Mutating a nanobody against a DUF6922 domain

The target was a DUF6922 domain-containing protein from Candidatus Roizmanbacteria. Its binding site was largely helical and rich in aromatic side chains. All structures and binding effects described here, however plausible, were computed rather than measured.

Target sequence: MPNSLPLGFQKYFWDTDLKIINPKKNAVYVVERLLEWGDAKTIHWLENAYGRTYLKKIIIKTRRLSPKSANFYAHFYLINPKRILCLQKGFPQKQRTIWNRWVN

Starting nanobody sequence: QVKLEESGGGSVQAGGSLRLSCAASGHTLSNSLMGWFRQVPGKEREGVARITRSSGSTWYADSVRDRFTISQDNAKNTVYLQMNSLKLEDTAIYYCTLIKIKRFNFGFEPPVWGQGTQVTVSS

Predicted complex (target, then binder):
Amino acid sequence: MPNSLPLGFQKYFWDTDLKIINPKKNAVYVVERLLEWGDAKTIHWLENAYGRTYLKKIIIKTRRLSPKSANFYAHFYLINPKRILCLQKGFPQKQRTIWNRWVN
Amino acid sequence: QVKLEESGGGSVQAGGSLRLSCAASGHTLSNSLMGWFRQVPGKEREGVARITRSSGSTWYADSVRDRFTISQDNAKNTVYLQMNSLKLEDTAIYYCTLIKIKRFNFGFEPPVWGQGTQVTVSS
């Protein structure tokens, strides 16, 4: 487990100083943010840091993935989409993120 | 890579008007969204208005609907927020924001934020 985030990851954490984020203590926050906003290199970093089992657990239970991201990870990790909260009918309209209606 | 240059903030009496501008430097992006968020100290940023660059489609927060108008000048890569009938509760730091669709997983690239501009509405 890395002790800190790579410095190039600051762009994914626009609302927080990267230096105060602890990948272990803030794991859910880090994983949710990077799954939604990251790229392929970021996903590889997540797998190395947390392992696929943990990432799949977060993907299933998170309230913070867009339908596009959640669907991608369902296919990428072979997760039944019916198990993923963010893909349940009506859930995206209930999301409490700053992006909800702004991006739609 | 993309940088946002903001202008137009300041102080105004309630009922007054201000116009914010945000110029994007870099390539024009047909699949980008631009607009504004605002933030009061101690609170989370909230969306104010958005324009979809390719279609011109707009969205407004309920609190600003009919008072604020977002528009664009594609030749200048610039969006504008006309803020009319300003209220005390409109006081905040306004951040110009740009999002592009990423090709990898059809989600969004991380947002690009301007440095923020203070808008202060006084009685």

Residues were numbered sequentially along each chain, not by an antibody scheme. In the starting model, the binder's framework and CDR loops surrounded target Trp99 and Trp102, while CDR3 also reached target Lys11, Tyr12, Trp37 and Phe72. Each mutant was made from the best design so far and compared with it.

For the T97N mutant, predicted affinity was far lower than for the starting design. Binder Thr97, in CDR3, had packed against target Trp99 and Trp102, and with asparagine the complex could not be modelled reliably. Threonine offers a methyl group to aromatic rings, so a more polar amide probably suited this spot poorly.

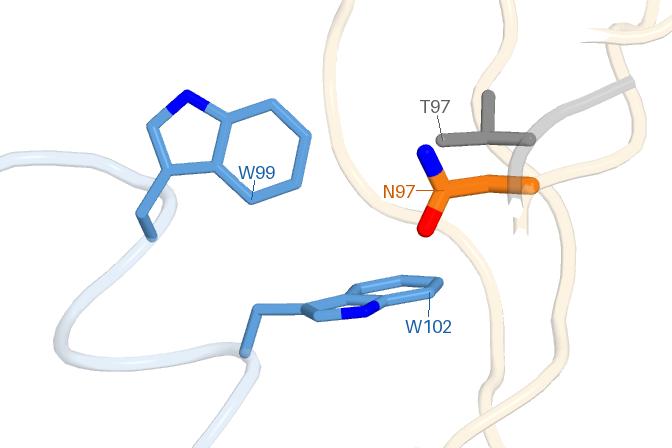
T97N beside target Trp99 and Trp102, with the old side chain gray, the new one orange and target residues blue, as in all close-ups. Dashes in these pictures mark polar contacts in a single prediction; the text counts only contacts that most of the models share.

Following M34S, G35A and P110T together, the binder was predicted to bind much more weakly. Its CDR1 residues Met34 and Gly35 had only grazed target Trp102, while Pro110 in CDR3 had rested on target Lys11 and Tyr12. No trustworthy pose emerged, and the loss could not be assigned to any one mutation.

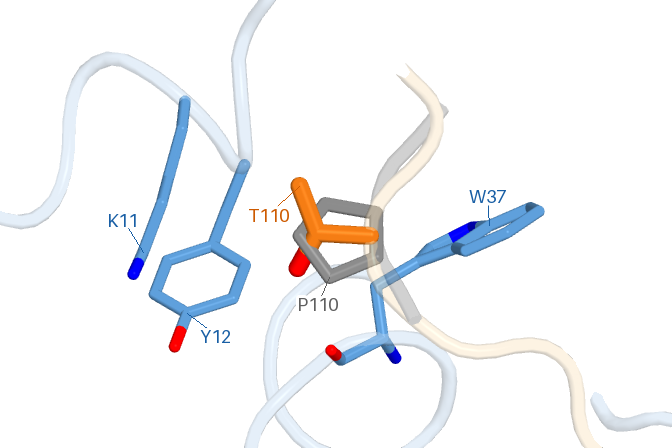
P110T near target Lys11, Tyr12 and Trp37, with the mutant laid onto the earlier pose.

With R50H, binding was expected to decrease sharply. Binder Arg50, in CDR2, had both packed against target Trp102 and hydrogen-bonded to its backbone. The mutant's placement was uncertain, but histidine plausibly lacked the reach to do both jobs. The starting design remained the best so far.

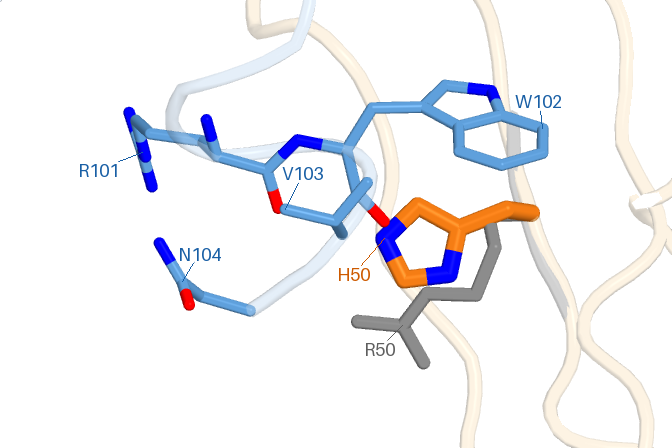
R50H near target Arg101, Trp102, Val103 and Asn104, with the mutant laid onto the earlier pose.

Had the binder taken on F106M, the predicted result would have been a loss of binding. Phe106 in CDR3 had only brushed target Lys68. Methionine packed against target Phe72, but binder Phe104 and Asn105 both lost their hold on that ring. The new contact apparently did not repay what its neighbours gave up.

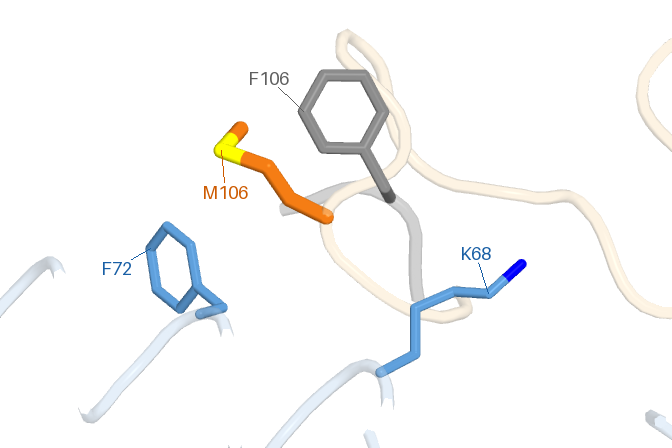
F106M with target Lys68 and Phe72.

Predicted affinity for the I99L mutant was higher, and it became the best design so far. In CDR3, Leu99 packed against target Trp37, Trp99 and Trp102, just as isoleucine had, while binder Phe106 replaced Phe104 against target Phe72. The contacts did not clearly explain the gain. Leucine branches farther from the backbone, and may have fitted better among the rings.

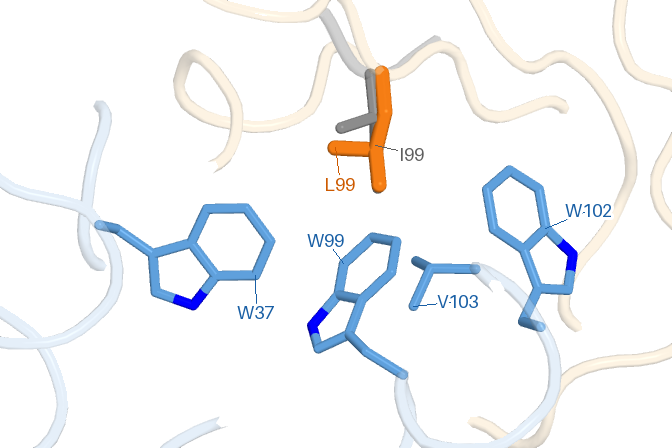
I99L among target Trp37, Trp99, Trp102 and Val103.

After G107F, the binder was predicted to bind more strongly, and this mutation joined I99L. Gly107 in CDR3 had scarcely met target Lys68, whereas phenylalanine lay against target Asp39, Ala40 and Ile43. Binder Phe108 gained packing on target Lys68, and binder Arg65 no longer sat near the like charge of target Arg101, although binder Leu99 lost contact with target Trp102. Added nonpolar surface and reduced repulsion could both have helped.

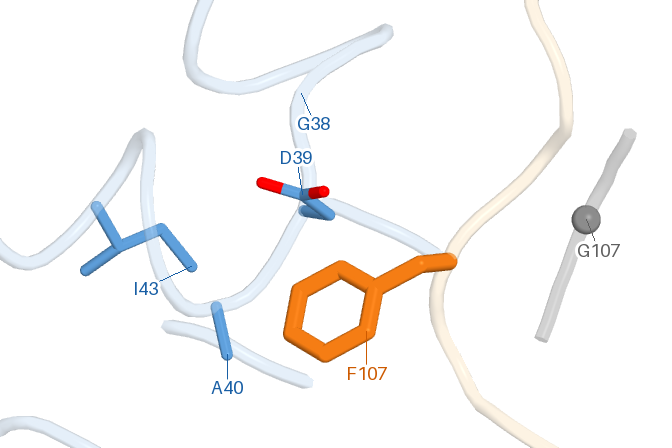
G107F with target Gly38, Asp39, Ala40 and Ile43, with the old binder laid onto the new pose.

Once G35D was introduced, binding was expected to fall steeply. Binder Gly35 had lain at the edge of target Trp102, and the mutant gave no dependable pose. Even a glycine with little contact can matter by leaving room. Both mutants that enlarged it fared badly, which suggested a tight space, and aspartate would also have brought charge beside an aromatic ring.

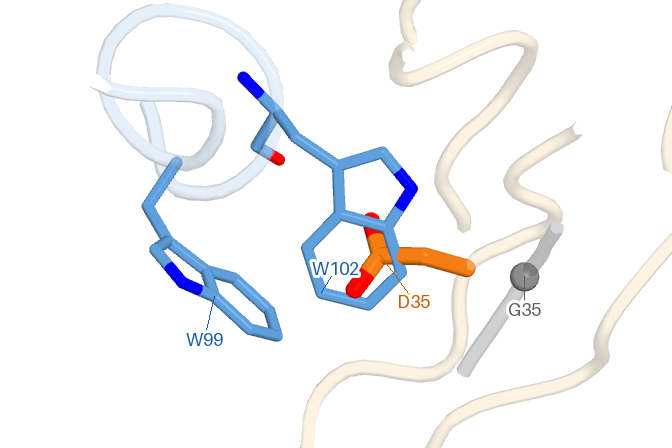
G35D near target Trp99 and Trp102, with the mutant laid onto the earlier pose.

Were T97N added to the design carrying I99L and G107F, the model predicted a large loss of binding. Binder Asn97 kept threonine's packing on target Trp99 but not on Trp102. That target residue also lost its packing with binder Leu33 and its backbone hydrogen bonds with binder Trp36 and Ala49. Threonine therefore seemed to help seat Trp102 for several other partners.

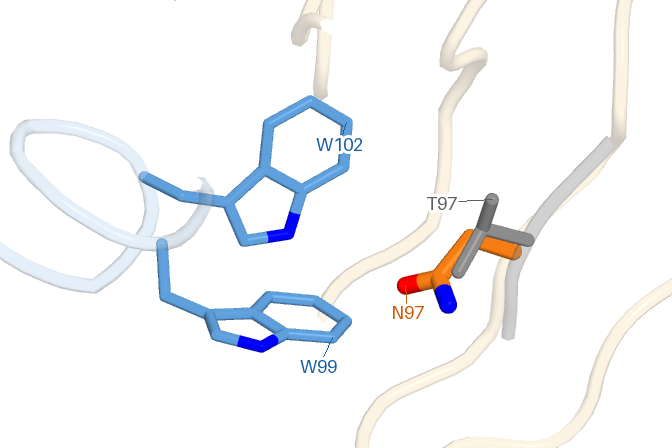
T97N with target Trp99 and Trp102.

For the mutant combining L33K, F107L and P110G, predicted affinity was lower. In CDR1, Lys33 kept leucine's packing on target Trp102 and Val103 and added a hydrogen bond to the Val103 backbone. However, binder Leu107 lost the patch around target Ala40, Gly110 gave up proline's packing on target Lys11 and Tyr12, and Phe108 left target Lys68. Binder Trp113 gained packing and a hydrogen bond at target Lys11. The lost CDR3 packing may have outweighed these gains, though no mutation was isolated.

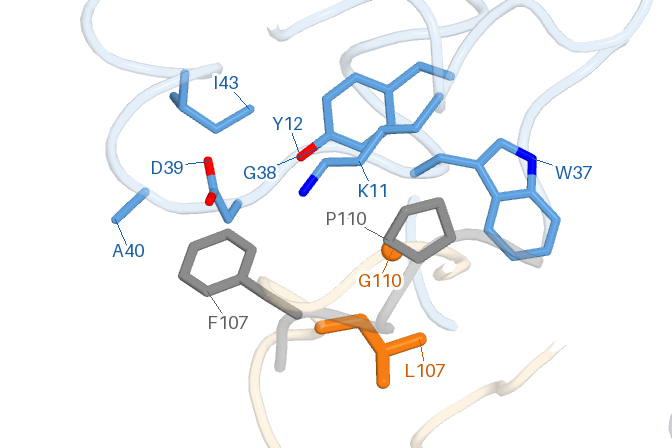
F107L and P110G with target Lys11, Tyr12, Trp37, Gly38, Asp39, Ala40 and Ile43.

Following R50F, N105W and E109F, the binder was predicted to bind far more weakly. Binder Arg50 had been hydrogen-bonding to the backbone of target Trp102 and Asn104, which a phenylalanine side chain cannot do. In CDR3, Asn105 and Glu109 had made only glancing contact with target Lys68 and Trp37, respectively. Losing arginine was a plausible cause, given R50H, but without a reliable pose the other mutations remained suspects too.

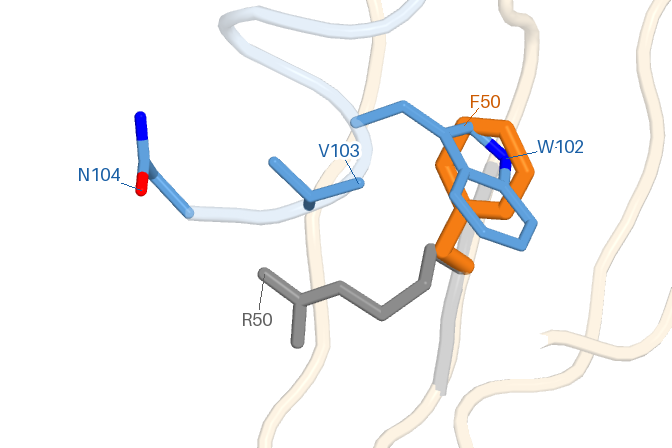
R50F near target Trp102, Val103 and Asn104, with the mutant laid onto the earlier pose.

With F108T, binding was expected to stay about level with the best design so far, and the mutation was not kept. Binder Phe108 had packed on target Trp37 and Lys68, which threonine only skimmed. Binder Leu99 lost contact with target Trp99, but Phe106 took up packing on target Lys68. The loop may thus have compensated for the missing ring.

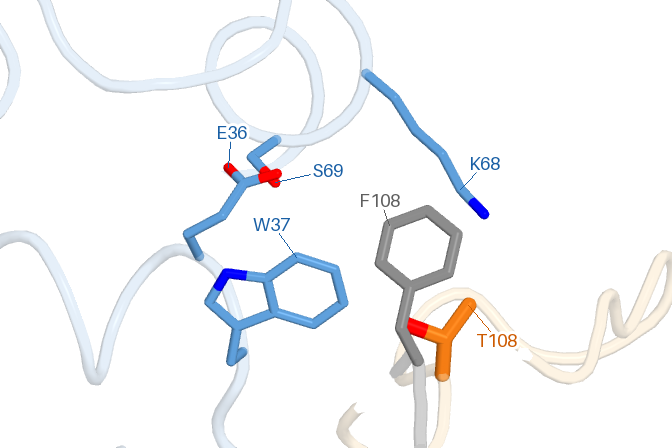
F108T with target Glu36, Trp37, Lys68 and Ser69.

Had the binder adopted P110F, the modelled result would have been weaker binding. Phenylalanine packed on target Lys11 and Tyr12 as proline had, while binder Phe107 lost contact with target Asp39. The larger ring found no new partner and may have nudged the loop, though these small changes did not fully explain the loss.

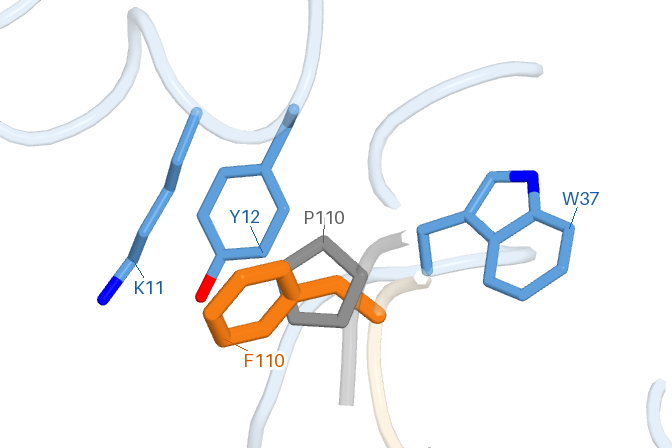
P110F with target Lys11, Tyr12 and Trp37.

The W59D mutant had far lower predicted affinity. Binder Trp59, in CDR2, had lain against target Arg101 and Trp102, and aspartate left the binder without a credible pose. A negative charge near arginine might look attractive, but the broad indole ring, able to cover both target side chains, was probably worth much more.

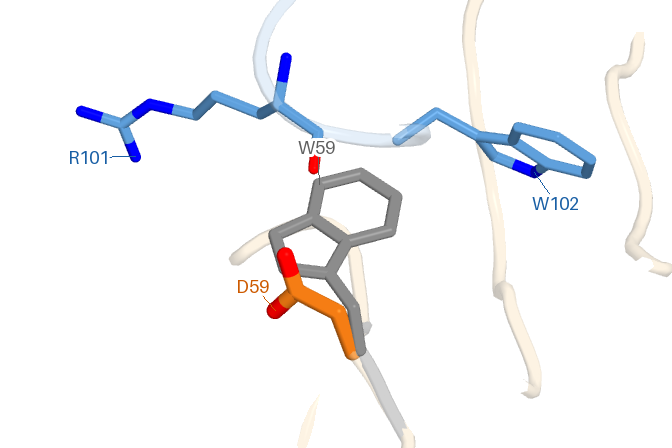
W59D near target Arg101 and Trp102, with the mutant laid onto the earlier pose.

After T52R, F104P and F106N together, the binder was predicted to bind more strongly, and all three were carried forward. In CDR2, Arg52 hydrogen-bonded to the backbone of target Asn104, where threonine had made no lasting contact. Binder position 104 had no stable contact before or after. Binder Asn106 traded phenylalanine's packing on target Ser69, Phe72 and Tyr73 for a backbone hydrogen bond with target Lys68.

The surrounding contacts shifted too. Binder Phe107 left target Asp39, Ala40 and Ile43 for Lys68 and Phe72, binder Phe108 gained target Val103, and binder Leu99 regained target Trp102. The new hydrogen bonds and repacked loop were plausible contributors, but no single mutation could be credited.

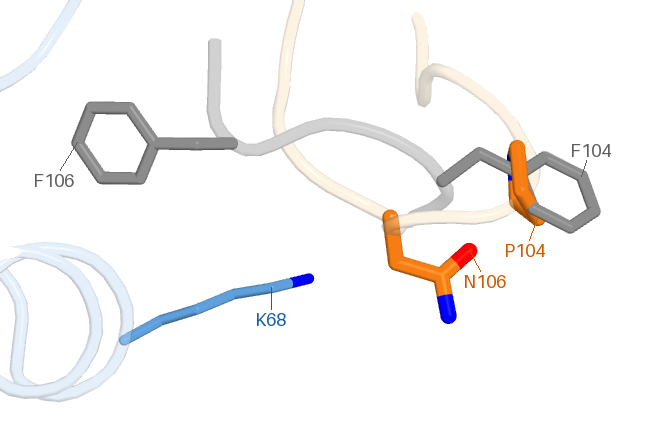
F106N and F104P with target Lys68, with the old binder laid onto the new pose.

Once F107Y was introduced, binding was expected to decrease relative to this new best design. Binder Phe107 had packed against target Lys68 and Phe72, whereas tyrosine left Phe72 and hardly touched Lys68. Binder Phe108 gained contact with target Trp37, apparently too little to compensate. The added hydroxyl may have been hard to accommodate where the plain ring had sat.

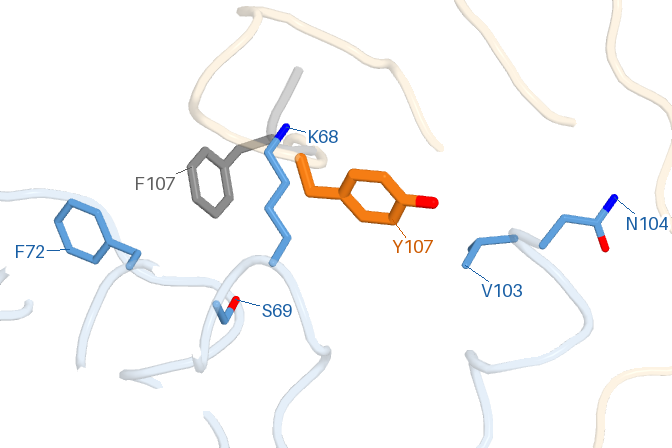
F107Y with target Lys68, Ser69, Phe72, Val103 and Asn104.

Were the binder to take on L33W, R50G and F108Y, the predicted result would be a large loss of binding. Binder Trp33 kept target Trp102 but lost Val103, and Gly50 lost arginine's hydrogen bonds and most of its packing. Binder Trp36 and Ala49 lost their backbone bonds to target Trp102, and binder Glu44 left target Ile98. Binder Tyr108 added target Trp37 and Lys68 to its Val103 contact, and Trp59 and Asn106 also gained packing. Weakened anchoring of target Trp102 probably dominated, although the mutations were not separated.

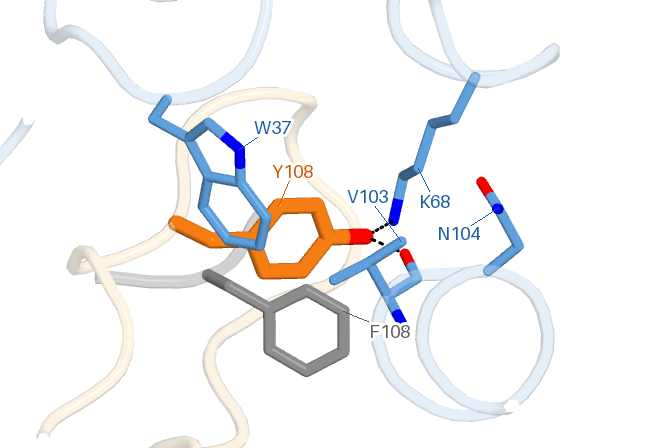
F108Y with target Trp37, Lys68, Val103 and Asn104.

For the P110L mutant, predicted affinity was similar, and proline was retained. Binder Leu110 preserved the packing on target Lys11 and Tyr12 and also reached Trp37, with no evident benefit. A medium-sized aliphatic residue seemed acceptable where phenylalanine had not been, though the two were tried in different backgrounds.

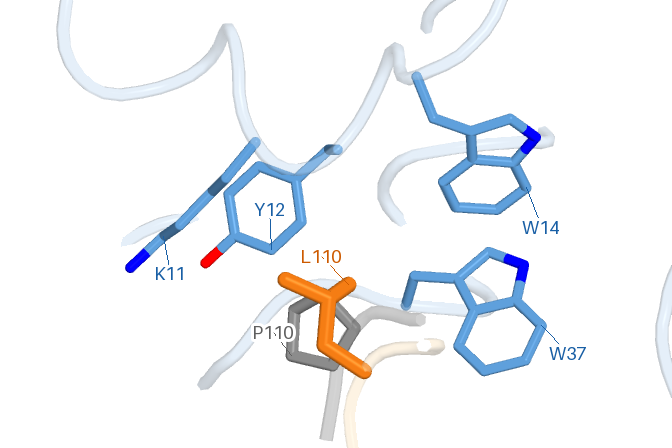
P110L with target Lys11, Tyr12, Trp14 and Trp37.

The best design overall carried T52R, I99L, F104P, F106N and G107F. It was predicted to bind far better than the starting nanobody, with moderate confidence in the modelled interface.

Final sequence: QVKLEESGGGSVQAGGSLRLSCAASGHTLSNSLMGWFRQVPGKEREGVARIRRSSGSTWYADSVRDRFTISQDNAKNTVYLQMNSLKLEDTAIYYCTLLKIKRPNNFFEPPVWGQGTQVTVSS

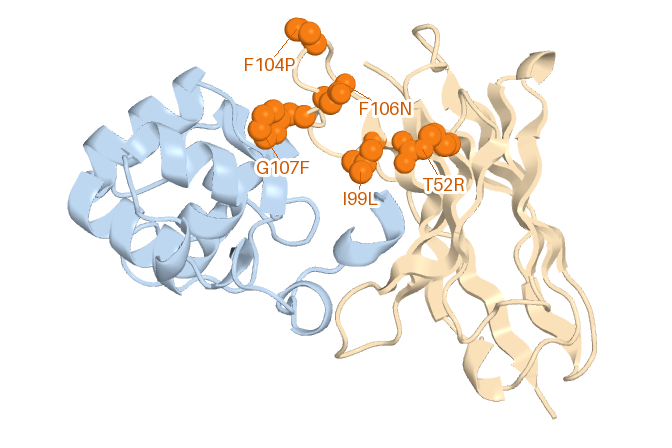
The final complex, with the target pale blue, the binder pale orange and side chains that differ from the start as orange spheres.

Above all, the predictions favored a close enclosure of target Trp99 and Trp102. On the binder, this meant threonine at 97, leucine at 99, tryptophan at 59 and glycine at 35, along with the backbone hydrogen bonds of Trp36 and Ala49. Binder Leu33, Phe37, Pro111 and Trp113 added nonpolar packing around these rings, though their individual worth was not tested. The backbone of target Trp102 and Asn104 appeared to suit long hydrogen-bond donors, namely binder Arg50 and, less certainly, Arg52.

Farther out, the predictions favored phenylalanine at binder position 107 against target Lys68 and Phe72, beside backbone hydrogen bonds from binder Asn105 and Asn106 to Lys68. Proline or leucine served at 110 against target Lys11 and Tyr12, and position 108 tolerated a smaller residue when tested. The predictions disfavored replacing binder Arg50, putting aspartate at 35 or 59 or asparagine at 97, adding a hydroxyl at 107 and placing phenylalanine at 110. Extra contacts elsewhere did not rescue the mutants that loosened the hold on target Trp102.